Designing a minibinder against a bacterial DUF736 domain-containing protein

Target sequence: MPVIGTFSAVNNGYAGIFHTLSTNAPIRFLANDRKETESAPDFRIVHGNTEIGAAWRKTRKGSEQTYLRVRIDDPSWPQPIWAILLEATEDDVVRLIWRRDKPEGA

Starting binder sequence: MDPRLEELLRFVREKYGEEAAEAARKAAEVLLDLMKKGDLSLDEAYAIAYQVIMAPFPDDNDDAINAHIDFMDGFAKFYLEEQKKKNQ

All structures and effects on binding described here were computed, not measured in experiments.

The first candidate, A55P + P56E, was predicted to bind worse than the starting binder. Both positions lay in helix 3, where A55 had grazed target R99 and K102 and P56 had made no lasting contact. The candidate could not be placed reliably on the target. Proline restricts the backbone, so moving it may have distorted the end of the helix.

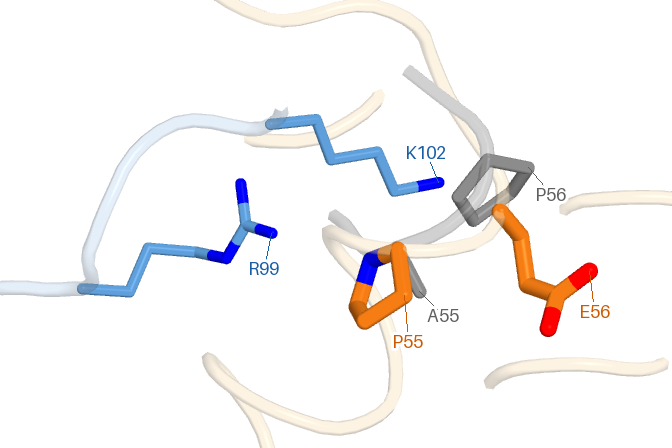
A55P + P56E near target R99 and K102, with old side chains gray, new ones orange and target residues blue. Only one of the repeated predictions is pictured each time, with dashes for its possible hydrogen bonds; the discussion ignores those that don't recur across predictions.

Y46R + A47P was predicted to destabilize the complex severely, and no dependable binding mode emerged. Binder Y46 had rested against target L86, A88, R95 and I97, and A47 against target P2. Arginine would bring positive charge to a largely nonpolar patch beside R95, while proline could kink helix 3.

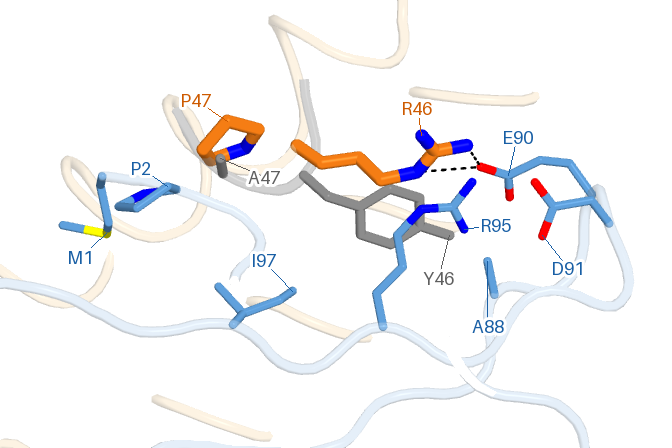
Y46R + A47P with target P2, A88, R95 and I97.

With D43F + D62G, predicted affinity fell sharply and the binder's position became uncertain. Binder D43 had formed a salt bridge with target R95, while D62 had paired with target K58 and hydrogen-bonded to target Y67. Neither replacement could supply those interactions.

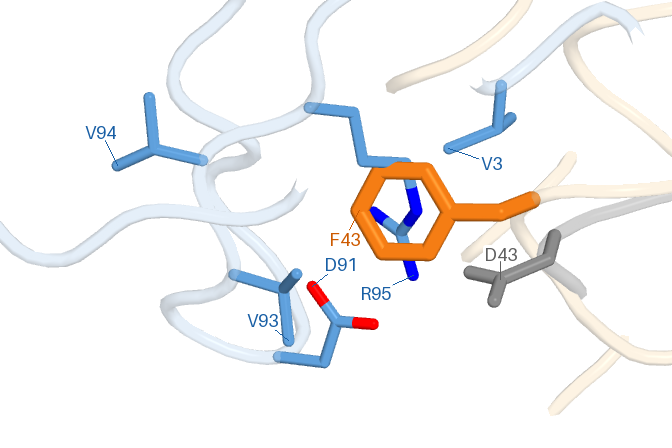
D43F, overlaid on the parent's pose, near target V3, D91 and R95.

N66Y + I69F, both in helix 4, was computed to be unfavorable. Binder N66 had only brushed target R60 and Y67, whereas tyrosine lay against both and hydrogen-bonded to the target backbone from K58 to R60. However, binder I69 had touched target R60, Y67 and L86, and phenylalanine retained only L86. The rigid ring may have fitted poorly enough to outweigh the gains.

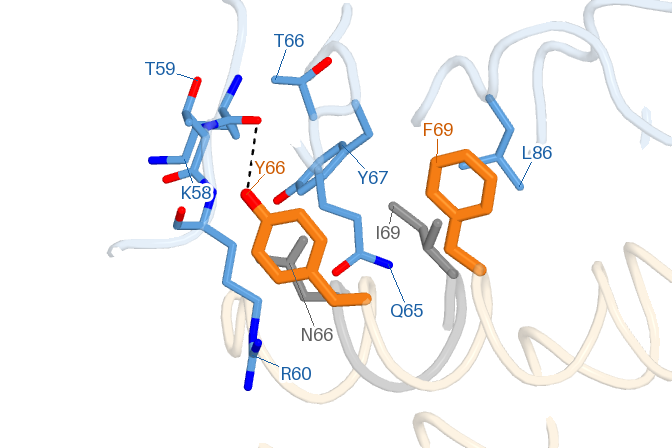
N66Y + I69F with target R60, Y67 and L86.

A47M + I69F was less likely to bind, by the model, and gave no trustworthy complex. Larger side chains replaced binder A47, against target P2, and I69, against target R60, Y67 and L86. A second setback involving F69 suggested that isoleucine fitted better, although that mutation was never tested alone.

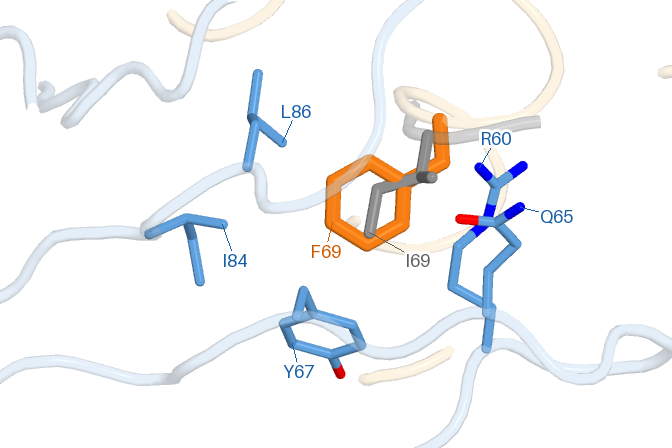
I69F among target R60, Y67 and L86.

P58A + D59N was predicted to bind far worse, leaving the pose unresolved. In the loop after helix 3, binder P58 had skimmed target R99. Binder D59 had made a salt bridge with R99 and a backbone hydrogen bond to target R69, but sat near the like charge of target D101. The mutations altered loop flexibility and charge together, so the cause remained unclear.

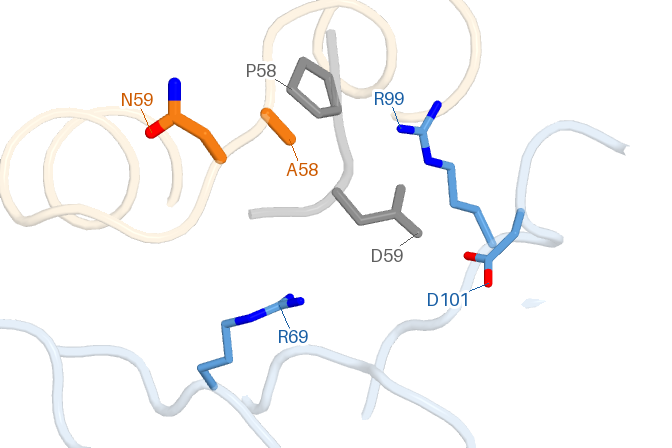
P58A + D59N, overlaid on the parent's pose, with target R69, R99 and D101.

Y46F + D62E left predicted affinity essentially unchanged, and the starting binder remained the parent sequence. Binder F46 kept tyrosine's contacts with target L86, R95 and I97, losing A88. Binder E62 kept the salt bridge with target K58 but lost the hydrogen bond to target Y67. Preserving the ring and the charge apparently sufficed here.

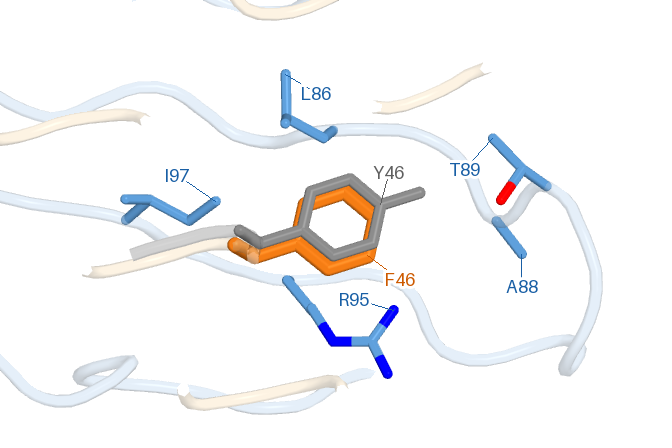
Y46F against target L86, R95 and I97.

D60E + D73Y was predicted to destabilize the complex. Binder position 60 stayed at the fringe of target R69. Binder D73, however, gave up a salt bridge with target R60 and a hydrogen bond to target Q65, and the tyrosine leaned on target T89 instead. That was probably a poor exchange.

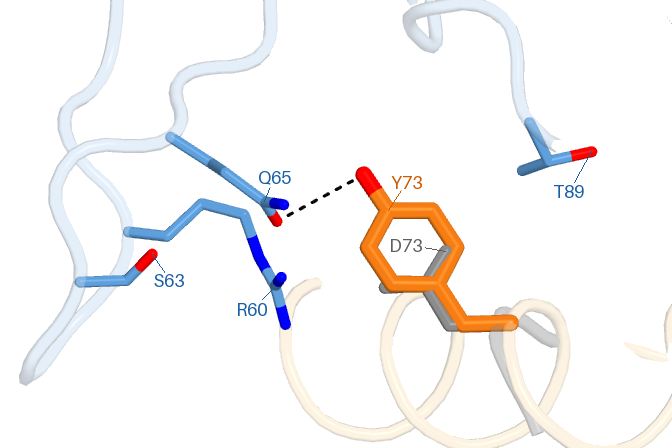
D73Y with target R60, Q65 and T89.

P58G + N66H was predicted to bind better and became the parent sequence. Where binder N66 had made only glancing contact, histidine settled against target R60, Q65 and Y67 and hydrogen-bonded to Q65. Binder G58 scarcely reached target D101, but its flexibility may have let neighboring residues adjust. Binder Q51 gained a hydrogen bond to target R99, while M54 and F57 lost their backbone bonds to it, and binder D70 lost its salt bridge with target R60.

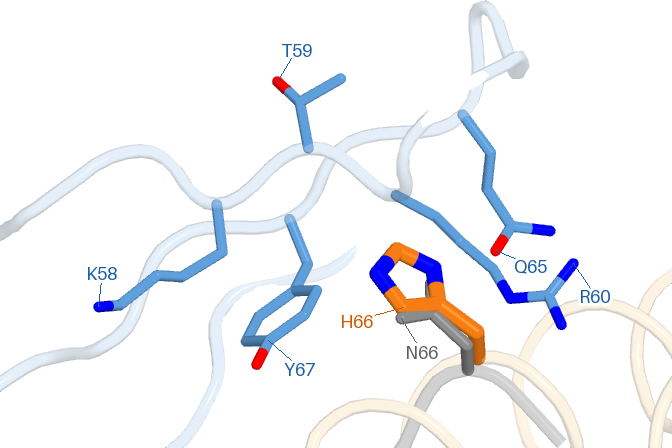
N66H beside target R60, Q65 and Y67.

M54L + D70S was computed to be strongly unfavorable, with no reliable placement. Binder M54 had lain against target R99, and D70 now hydrogen-bonded to target Q65 in the parent sequence. Branched leucine may have followed the arginine less well than flexible methionine, and serine lacked aspartate's reach and charge.

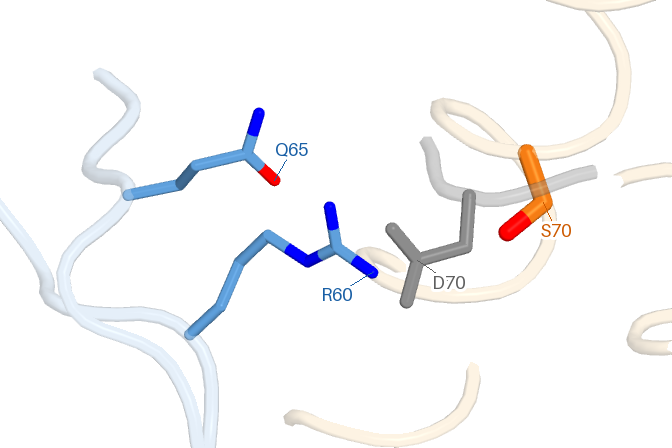
D70S near target R60 and Q65.

Predicted affinity fell with I65L + H66Q. Binder L65 touched target Y67 and I84, as isoleucine had. Binder Q66 exchanged histidine's contacts with target Q65 for contact with target K61, including a hydrogen bond to its backbone. Target R60 left binder K15 and Y16 and formed salt bridges with D70 and D73. These contacts did not readily explain the decline.

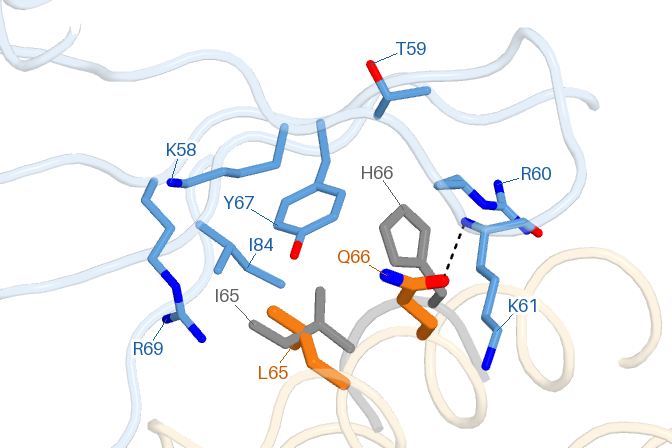
I65L + H66Q with target R60, K61, Y67 and I84.

L42W + D63Y was much less likely to bind, by the model, which found no convincing pose. Binder L42 had sat against target D91, and binder D63 had formed a salt bridge with target R60. Tryptophan may have crowded the first site, while tyrosine removed the charge pairing at the second.

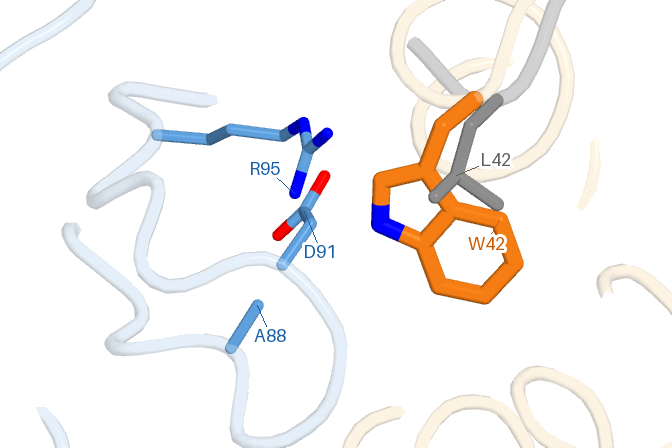
L42W, overlaid on the parent's pose, near target A88, D91 and R95.

D62Y + H66D was computed to be roughly neutral and was not retained. Binder Y62 leaned on target K58, where aspartate had hydrogen-bonded to target Y67. Binder D66 lost histidine's contacts with target Q65 and Y67 but stayed against R60 and bonded to the K61 backbone. Binder D70 and D73 again paired with R60, perhaps offsetting the losses.

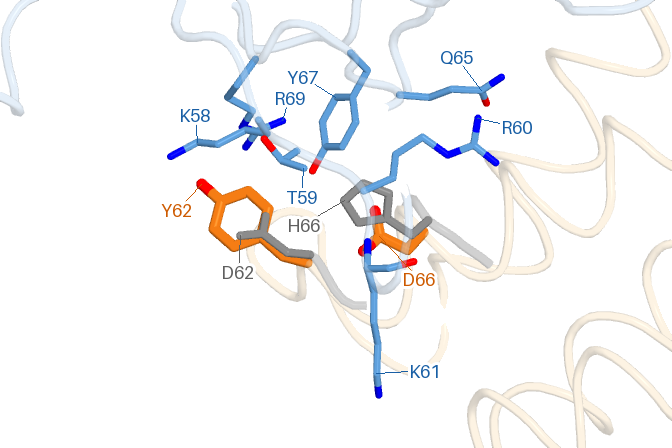
D62Y + H66D with target K58, R60, K61 and Y67.

Y46F + A76K was predicted to bind much worse, and its placement was unreliable. Binder Y46 had contacted target R95 and I97, and A76 had touched target E90. Since F46 had been tolerated earlier, suspicion fell on lysine, which may have been too long despite its complementary charge. The parent sequence had changed, however, so this remained an inference.

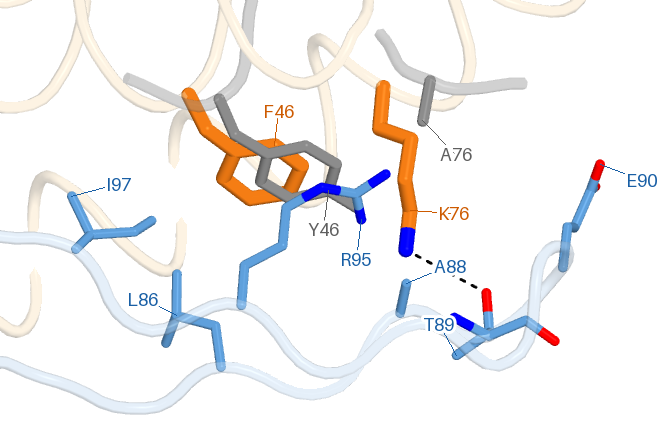
Y46F + A76K with target E90, R95 and I97.

K15G + D59P was computed to be unfavorable. In helix 1, glycine removed binder K15's like-charge approach to target R60 and made a backbone hydrogen bond to it. Binder P59 touched only target D101, losing aspartate's salt bridge with target R99 and backbone bonds to target R69 and D101. Losing these polar links probably outweighed the relief from repulsion.

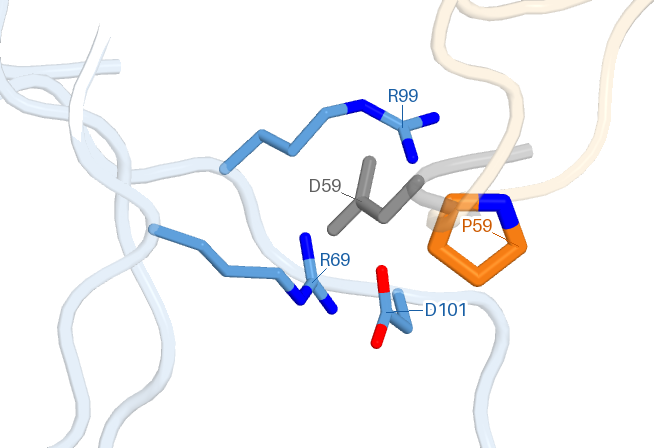
D59P with target R69, R99 and D101.

D59N + D62E was predicted to stabilize the complex and was carried forward. Binder N59 replaced the salt bridge with hydrogen bonds to the side chain and backbone of target R99, and no longer set a negative charge beside target D101. Binder E62 lost the hydrogen bond to target Y67, while binder K15 and Y16 shifted from target R60 to K61. Relief of repulsion was a plausible benefit, but N59 had fared badly alongside A58, suggesting that its surroundings mattered.

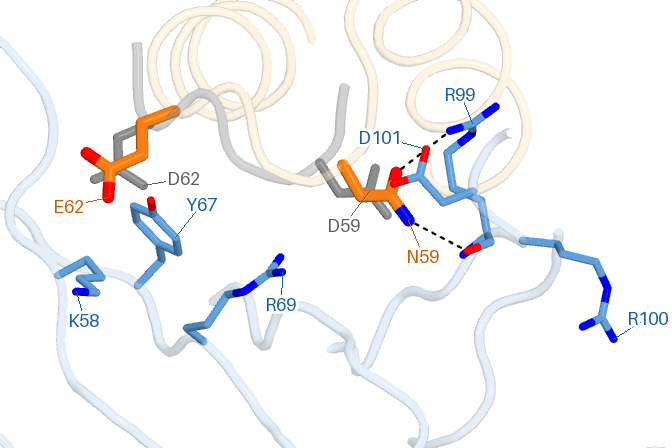
D59N + D62E with target K58, Y67, R99 and D101.

Predicted affinity rose with I65L + A76V, and both mutations entered the parent sequence. Binder L65 kept isoleucine's contacts with target Y67 and I84, while V76 only grazed target T89 and E90, the latter previously contacted by alanine. Binder Y46 gained a hydrogen bond to T89 and lost contact with target I97. The contacts offered no clear explanation, and L65 had earlier accompanied a decline, so neither mutation could be credited alone.

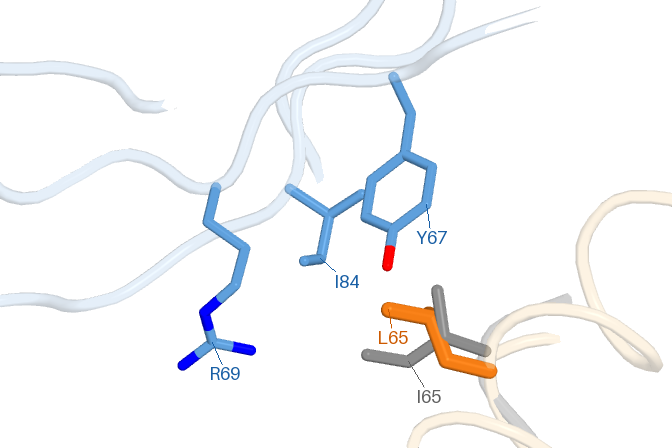
I65L with target Y67, R69 and I84.

L42A + M54Q was predicted to destabilize the complex greatly, and no credible pose remained. Binder L42 had covered target D91 and R95, and M54 had rested on target R99. Nonpolar side chains can pack along the hydrocarbon portions of charged residues, and shortening one while making the other polar probably weakened that packing.

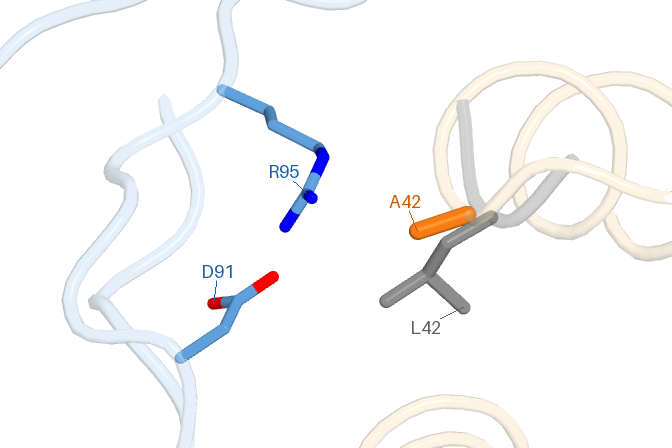
L42A near target D91 and R95.

For N59D + H66N, predicted affinity dropped steeply. Binder D59 regained its salt bridge with target R99, but lost asparagine's hydrogen bonds to it and again placed like charge near target D101. Binder N66 kept histidine's bond to the target K61 backbone but lost its packing against target R60, K61 and Y67 and its hydrogen bond to Y67. Both reversions plausibly contributed.

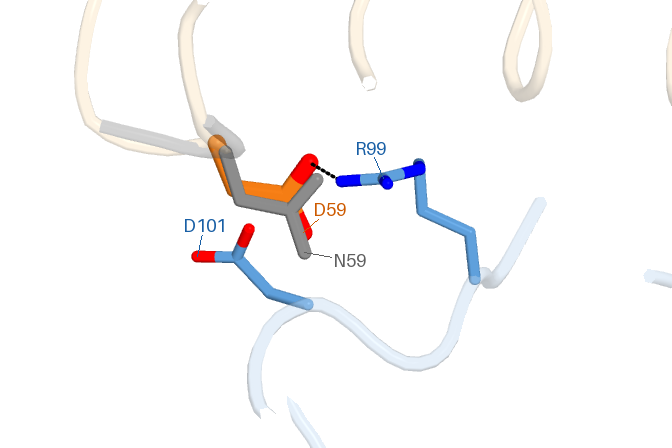
N59D with target R99 and D101.

The best design therefore carried P58G + D59N + D62E + I65L + N66H + A76V. It was predicted to bind far better than the starting binder, with a confidently modelled interface.

Final binder sequence: MDPRLEELLRFVREKYGEEAAEAARKAAEVLLDLMKKGDLSLDEAYAIAYQVIMAPFGNDNEDALHAHIDFMDGFVKFYLEEQKKKNQ

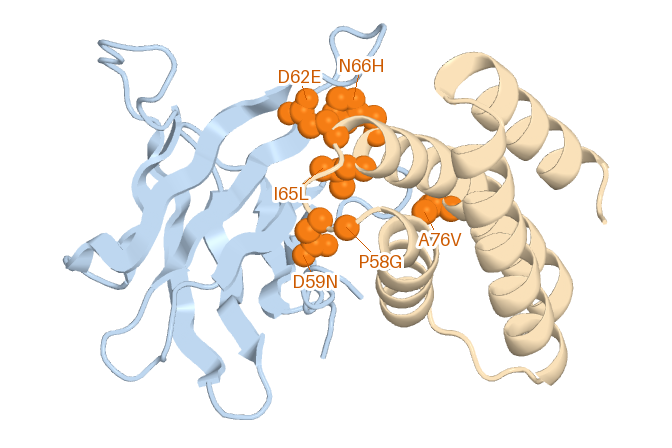
The final complex, with the target pale blue, the binder pale orange and mutated side chains as orange spheres.

The predictions favored a nonpolar center on the binder, with aromatic rings at 46 and 50 and aliphatic side chains at 65 and 69 covering target Y67, I84, L86 and I97. Binder L42 and M54 lay along target R95 and R99, with a small A47 against target P2. Around this center, the favored design placed acidic D43 opposite target R95 and acidic D70 and D73 opposite target R60. It also combined a flexible G58 with a neutral hydrogen-bonding N59 beside target R99 and D101, and used histidine at 66 against target R60, K61 and Y67. Binder position 62 tolerated varied side chains.

The predictions argued against new prolines in helix 3 or at 59, replacing L42 or M54, bulky residues at 47 or 69, lysine at 76, and removing the acids that faced target R60 and R95. Because mutations always came in pairs, these preferences were inferred from combinations rather than established for single residues.